Engineer: The target is a GIY-YIG catalytic domain-containing protein from Bacillota: MELKTVKYNYCNLVSNKQDIQKFKEEISVSNIIYLFYNNSECLYIGETGTSLNDRCYKHTPKESDKPWFKEGNLIHIIKLDEKIDIIARQALESSFILAYRPKYNKKG

The starting nanobody, numbered sequentially, is: QVQLQESGGGLVQAGGSLRLSCAASGSLSNALMVGWYRQAPGKQRELVAAILKADRLYYANSVKGRFTISRDNAANTVYLQMNSLKPEDTAVYYCNVIFLRNPEYTDYYWGQGTQVTVSS

Co-folded model of the target and the binder:
């Protein structure tokens, strides 16, 4: 099975609520690995069972307040196979971090 | 496209050993993750063991010290050595391989499974 990475360029968000709301809806995908980029530089890799929208705007501390959100301009979202559980997702996140060596992730 | 075929399952007495094999139709050397899952009747599949990037290993707490995952890249095969088997290890065991083809695509492959039954 093949799952496509979805890319969101968020550097062009203006201060209008409709553009911000559309962005929030686009990042509401569950069971994901997500990658923050500044152009070609990988800044941060994370995982969530709920959504990146929840991590950025509903949980504390908000991911939208993190240096990788503020520094970055691009998000890649990888939707995972439904058979991949939370334990496997966390293991997979570790493998992504080792492969990409993102700027802000702790070395694991 | 990669196909996976598990083998090595069967009936074994508690305390015994089995070695599972997963033969892949293509190279596993660039896999992002290679793992063994198991599924007991009425339960969700759970990750048992995995080989990650940089050859890091994962084991579920319930199998640490008893199970060993390994691979032979020349043979395109991953193994699960299961020692000191317990009745609670009874399940269908599935091989899974995940590749990062490029930043745009992640490929997931599952085998059809092999039954392991541990009698008391």
């Amino acid at each position: 099975m093949e799952l496509k990475t979805v890319k969101y360029n968020y550097c062009n968000l203006v201060s209008n609520k409709q553009d911000i709301q559309k962005f929030k809806e686009e990042i509401s995908v569950s069971n994901i690995i997500y990658l923050f980029y500044n152009n070609s530089e990988c800044l941060y890799i994370g995982e969530t069972g709920t959504s990146l929208n929840d991590r950025c705007y509903k949980h504390t501390p908000k991911e939208s307040d993190k240096p990788w959100f503020k520094e970055g301009n691009l998000i890649h979202i990888i939707k995972l196979d439904e058979k991949i559980d939370i334990i496997a997702r966390q293991a997979l996140e570790s493998s992504f971090i080792l492969a990409y060596r993102p700027k802000y992730n702790k070395k694991g | 496209q990669v196909q996976l075929q598990e083998s090595g399952g069967g009936l074994v007495q508690a305390g015994g050993s089995l070695r599972l094999s997963c033969a892949a139709s293509g190279s596993l050397s660039n896999a992002l993750m290679v793992g063994w899952y198991r599924q007991a009747p009425g339960k969700q599949r759970e990750l048992v063991a995995a080989i990650l990037k940089a050859d890091r290993l994962y084991y579920a707490n319930s199998v640490k010290g008893r199970f060993t995952i390994s691979r032979d890249n020349a043979a395109n095969t991953v193994y699960l050595q299961m020692n000191s088997l317990k009745p609670e290890d009874t399940a269908v065991y599935y091989c899974n391989v995940i590749f990062l083809r490029n930043p745009e695509y992640t490929d997931y492959y599952w085998g059809q499974g092999t039954q392991v039954t541990v009698s008391s």

Analyst: Every structure and binding outcome here is predicted rather than measured.

Engineer: The first trial is M33→S/R56→N/I98→V in the binder. M33 contacts target A91 and L92, R56 target L98 and G108, and I98 target L92. How does predicted binding compare with the starting template?

Analyst: Far behind, with no reliable pose. Shrinking two side chains around target L92 may cost hydrophobic contact.

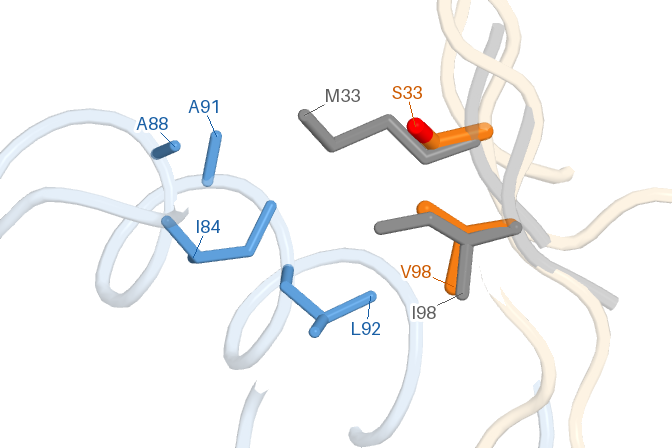
M33→S/I98→V overlaid on the template pose near target A91 and L92, with old side chains gray, new ones orange and target residues blue. These views use one predicted model apiece and draw its polar contacts as dashes; only those that persist from model to model count as bonds in the text.

Engineer: Take L52→I/I98→L/Y108→R. L52 touches target A91 and S95, I98 target L92, and Y108 target M1, L3 and D81. Is predicted binding worse?

Analyst: Yes, worse. The placement is uncertain, so no single substitution can be blamed.

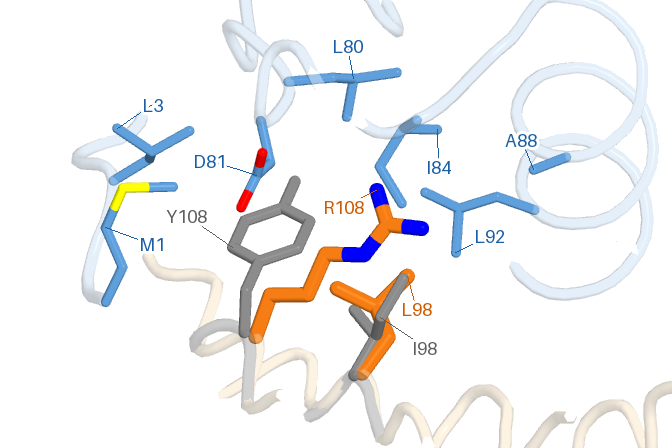
Y108→R/I98→L overlaid on the template pose near target L3, D81 and L92.

Engineer: L32 rests against target L92, S95 and F96, E104 pairs with target K7, and T106 bonds to target L3's backbone. With L32→R/E104→D/T106→V, where would predicted binding move?

Analyst: Sharply downward, without a trustworthy pose. Arginine's charge may suit that largely hydrophobic patch poorly.

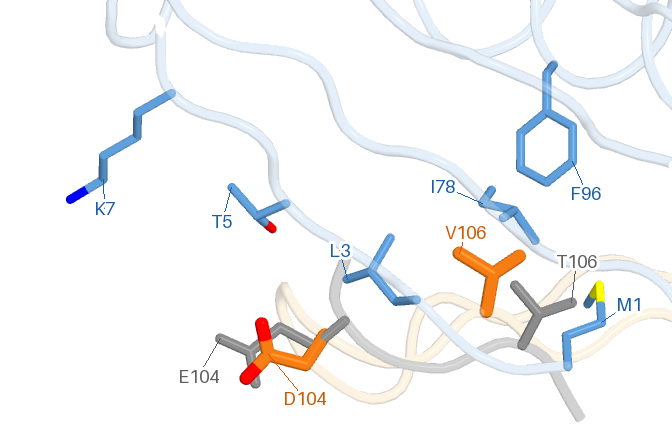
T106→V/E104→D near target L3, T5 and K7.

Engineer: Next is L52→F/K53→E/R56→Y/I98→V. These residues line the target helix from A91 to A99, with K53's backbone bonding to target S95. How does the prediction compare?

Analyst: Far behind, and the docking is unresolved. Added bulk and a reversed charge are both suspects.

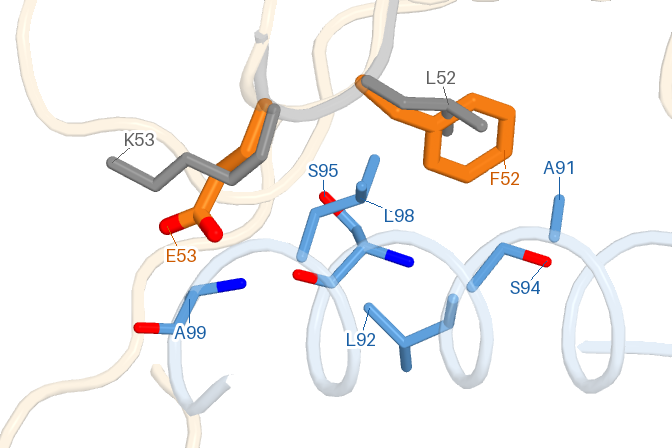
L52→F/K53→E overlaid on the template pose near target A91, S95 and L98.

Engineer: M33→W/L52→Q/R56→Y/Y108→M alters residues touching target L92, A91, L98 and L3, respectively. Is it predicted to bind worse?

Analyst: Yes, worse. No dependable pose emerges, so contacts cannot explain it, and the starting template stays.

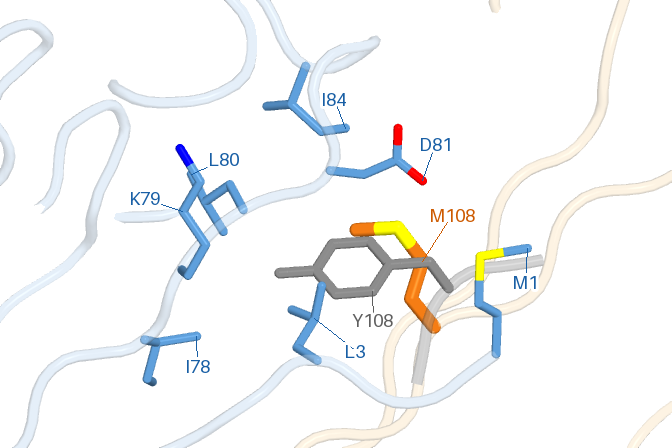
Y108→M near target M1, L3 and D81.

Engineer: A54 has no steady target contact, while E104 forms a salt bridge with target K7. Where would A54→Y/E104→D move predicted binding?

Analyst: Upward, making this the template. Y54 reaches target L98, while D104 keeps the bridge and adds backbone hydrogen bonds with target T5. Either could help, though D104 also appears in the much weaker third trial.

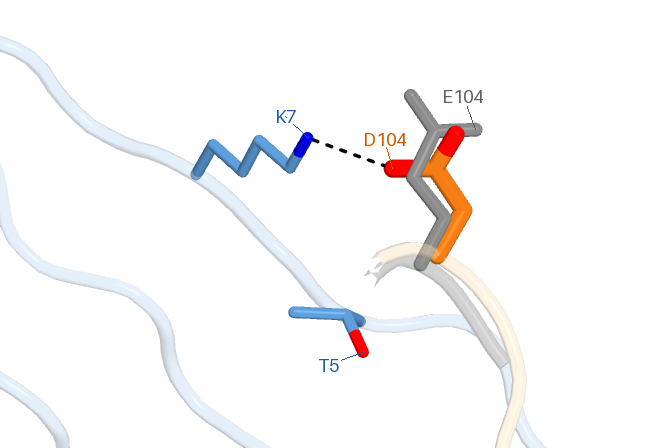
E104→D near target T5 and K7.

Engineer: How does I98→F/Y108→E compare in the prediction? I98 touches target L92, and Y108 now contacts target M1, L3, L80, D81 and I84.

Analyst: Roughly level, so the template stays. F98 adds target I84. E108 keeps the backbone bond to target M1 but sheds contacts and sits near the like-charged target D81. Gains and losses may cancel.

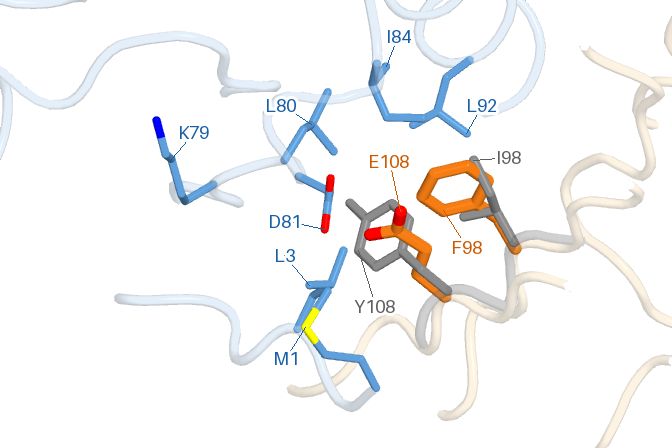
Y108→E/I98→F near target D81, I84 and L92.

Engineer: M33 lies against target A91 and L92, and Y105 against target E2 and K4. Is M33→F/Y105→T predicted to be worse?

Analyst: Yes, far worse. F33 retains only target L92, and T105 only target E2. Binder L32 also loses target L92, and D104 loses a bond to target T5. A rigid ring may fit less well than flexible methionine, but the substitutions aren't separated.

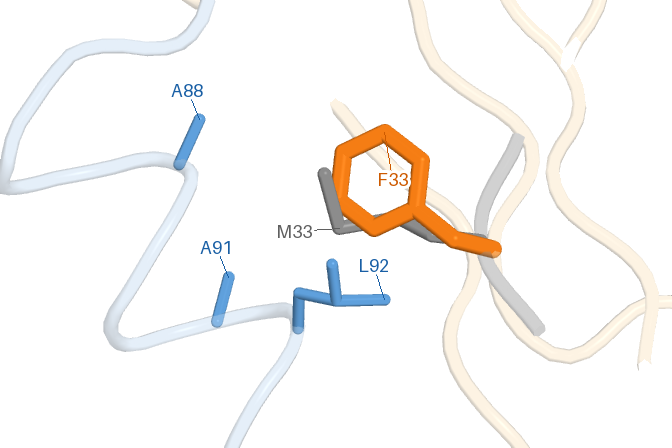
M33→F near target A88, A91 and L92.

Engineer: Suppose the template acquires R56→L/N96→L/L100→F/D104→E. R56 touches target L98, N96 grazes target I84, L100 meets target F96 and Y100, and D104 bonds to target T5 and K7. Which way does the prediction go?

Analyst: Steeply down, with no credible pose. Restoring glutamate may forfeit the bonds to target T5, though the other substitutions cloud that reading.

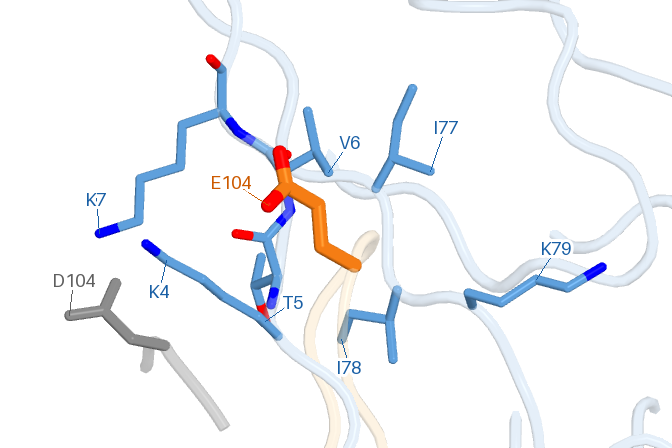
D104→E overlaid on the template pose near target T5 and K7.

Engineer: Consider K53→V/D104→I/T106→L/Y108→A. K53 contacts target S95, L98 and A99. The others follow the target's N-terminal stretch: D104 at T5 and K7, T106 at L3, Y108 at M1. How does predicted binding compare?

Analyst: Ahead, and it becomes the template. CDR3 rearranges: I104 meets target L3, H76 and Y100, L106 meets target M1, I78 and F96, and A108 only brushes target M1. V53 keeps the backbone bond to target S95. Hydrophobic burial plausibly outweighs the lost backbone pairing and salt bridges.

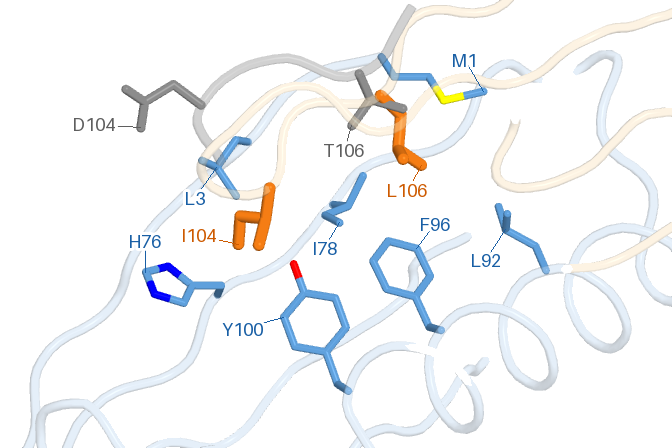
D104→I/T106→L near target H76, I78 and F96, with the old binder overlaid on the new pose.

Engineer: Y105 now leans on target L3. Is Y105→F worse in the prediction?

Analyst: Yes, worse. F105 still touches target L3, so the contacts don't explain why losing the hydroxyl matters.

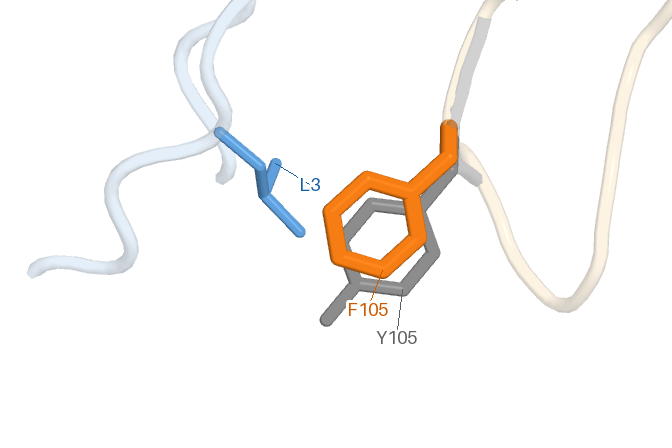
Y105→F beside target L3.

Engineer: L100 contacts target F96 and Y100, and P103's backbone bonds to that tyrosine. Where would L100→P/P103→Q take predicted binding?

Analyst: Downward. Q103 keeps the bond and adds contact with the tyrosine, but P100 loses target F96 and scarcely reaches target Y100. Lost packing or an altered loop shape could be responsible.

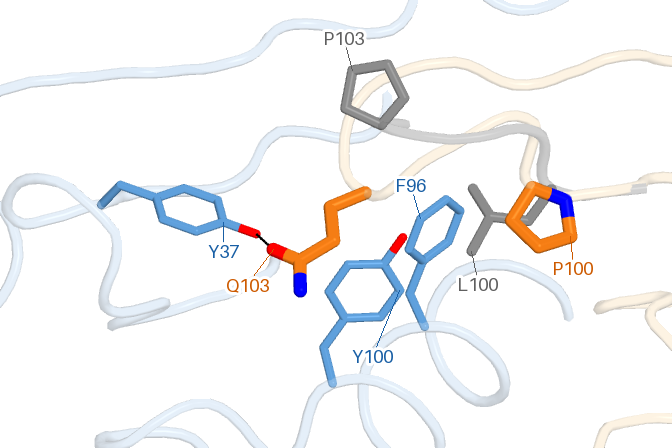
P103→Q/L100→P near target F96 and Y100.

Engineer: Now L32→W/V53→I/I104→D. L32 touches target L92, S95 and F96, V53 target S95 and L98, and I104 target L3, H76 and Y100. How does the prediction stack up?

Analyst: Ahead, giving a new template. W32 covers target S95, F96 and A99, while I53 touches only target S95; both lose their backbone bonds to it. D104 hydrogen-bonds to target Y37, H76 and Y100, whose polar groups plausibly suit a carboxylate. This trial alone cannot divide the credit.

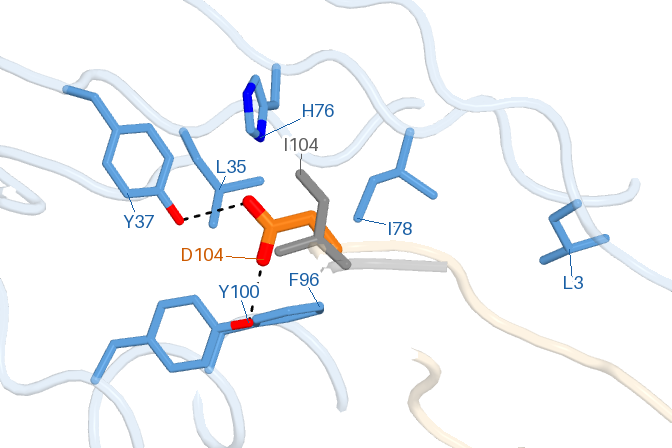
I104→D near target Y37, H76 and Y100.

Engineer: Is the reversion W32→L, removing the ring from target S95, F96 and A99, predicted to be worse?

Analyst: Yes, far worse. L32 regains target L92 and the bond to target S95, but binder L100 loses target F96, and D104 loses target L35 and Y37. Tryptophan matters here, perhaps by both covering the helix and positioning CDR3.

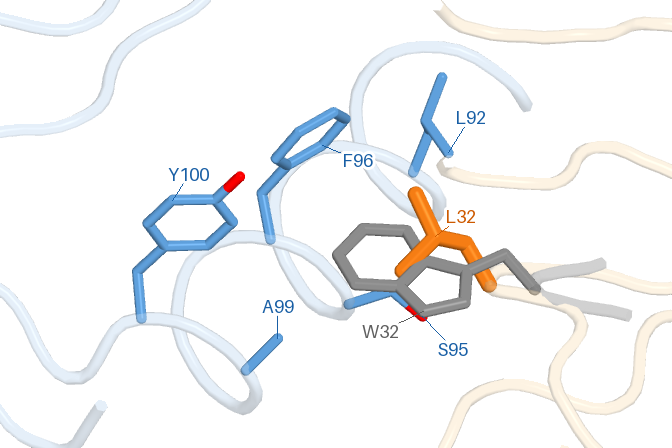
W32→L near target S95, F96 and A99.

Engineer: I53 touches target S95. Where would I53→V move predicted binding?

Analyst: Probably nowhere. Valine makes the same contact, so the extra carbon seems dispensable. The template keeps I53.

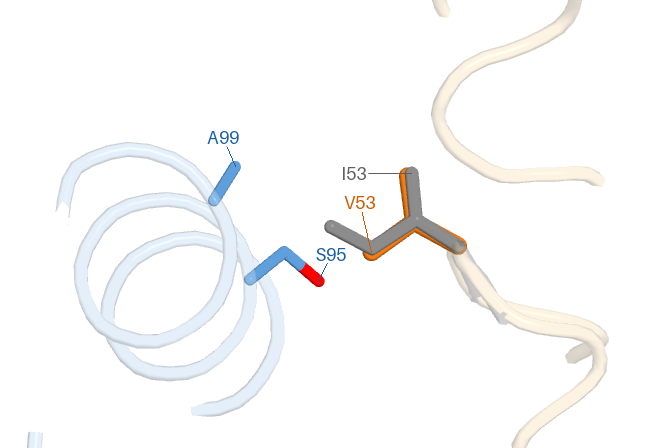
I53→V near target S95 and A99.

Engineer: D107 sits against target E2 and bonds to its backbone. How does D107→L compare in the prediction?

Analyst: Ahead, and it is carried forward. L107 only skims target M1, but binder I98 and L106 gain contact with that methionine, L106 through a backbone bond too. Some contacts with target T5 and K7 disappear. Removing an acid beside target E2 may let the loop settle better.

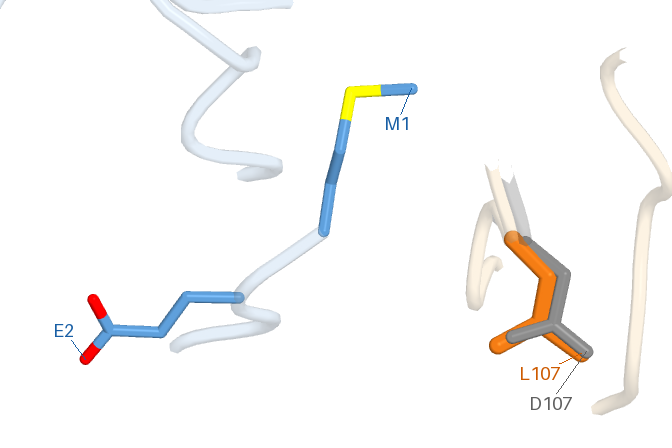
D107→L near target M1 and E2.

Engineer: M33 now touches target A88 and L92, D104 bonds to target Y37, H76 and Y100, and L106 contacts target M1, I78 and F96. Is M33→D/D104→V/L106→F predicted to be worse?

Analyst: Yes, far worse, with no convincing pose. A charge against hydrophobic residues, lost hydrogen bonds and crowding could each contribute.

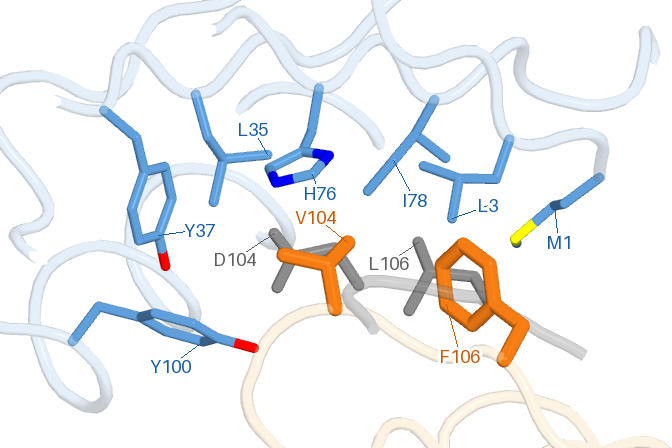
D104→V/L106→F near target Y37, H76, I78 and Y100.

Engineer: With L106→S alone, at that site among target M1, I78 and F96, where would predicted binding go?

Analyst: Far down, and the pose becomes uncertain. Small, polar serine probably cannot fill the hydrophobic space leucine occupies.

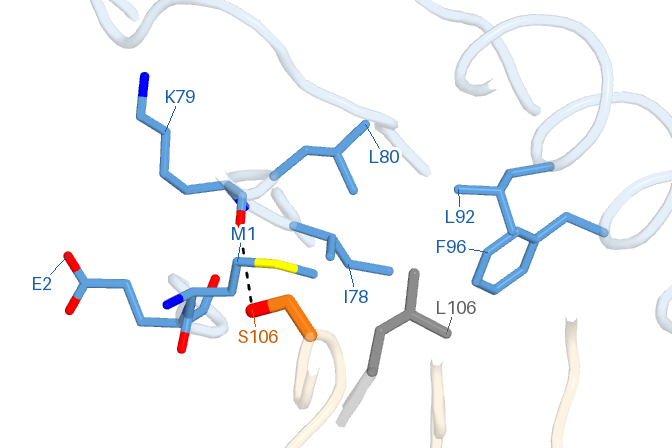
L106→S near target M1, I78 and F96.

Engineer: Which design is best overall?

Analyst: The template carrying D107→L, predicted to bind far better than the start, with a confidently modelled interface: QVQLQESGGGLVQAGGSLRLSCAASGSLSNAWMVGWYRQAPGKQRELVAAILIYDRLYYANSVKGRFTISRDNAANTVYLQMNSLKPEDTAVYYCNVIFLRNPDYLLAYWGQGTQVTVSS

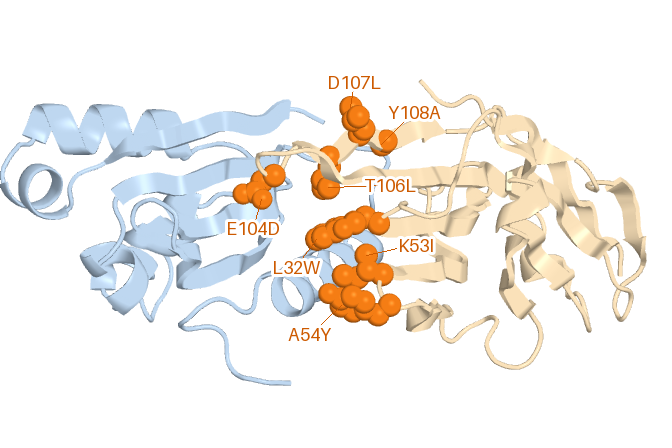
The final complex, with the target pale blue, the binder pale orange and side chains that differ from the start as orange spheres.

Engineer: What does this target want from a binder?

Analyst: The predictions favor hydrophobic cover over the target helix and neighboring strands. Single substitutions support tryptophan at binder 32, against target S95, F96 and A99, and leucine at 106, among target M1, I78 and F96. They also favor tyrosine over phenylalanine at 105 and leucine over aspartate at 107, while 53 accepts valine or isoleucine.

Less directly, they favor binder D104 bonding to target Y37, H76 and Y100, with M33 on target L92, Y54 on target L98 and L100 on target F96. Binder 108 needs no large side chain in this arrangement.

They argue against shrinking binder 32, putting a small polar residue at 106, or keeping an acid beside target E2. Every variant replacing M33 also fares worse in the predictions, though always alongside other substitutions.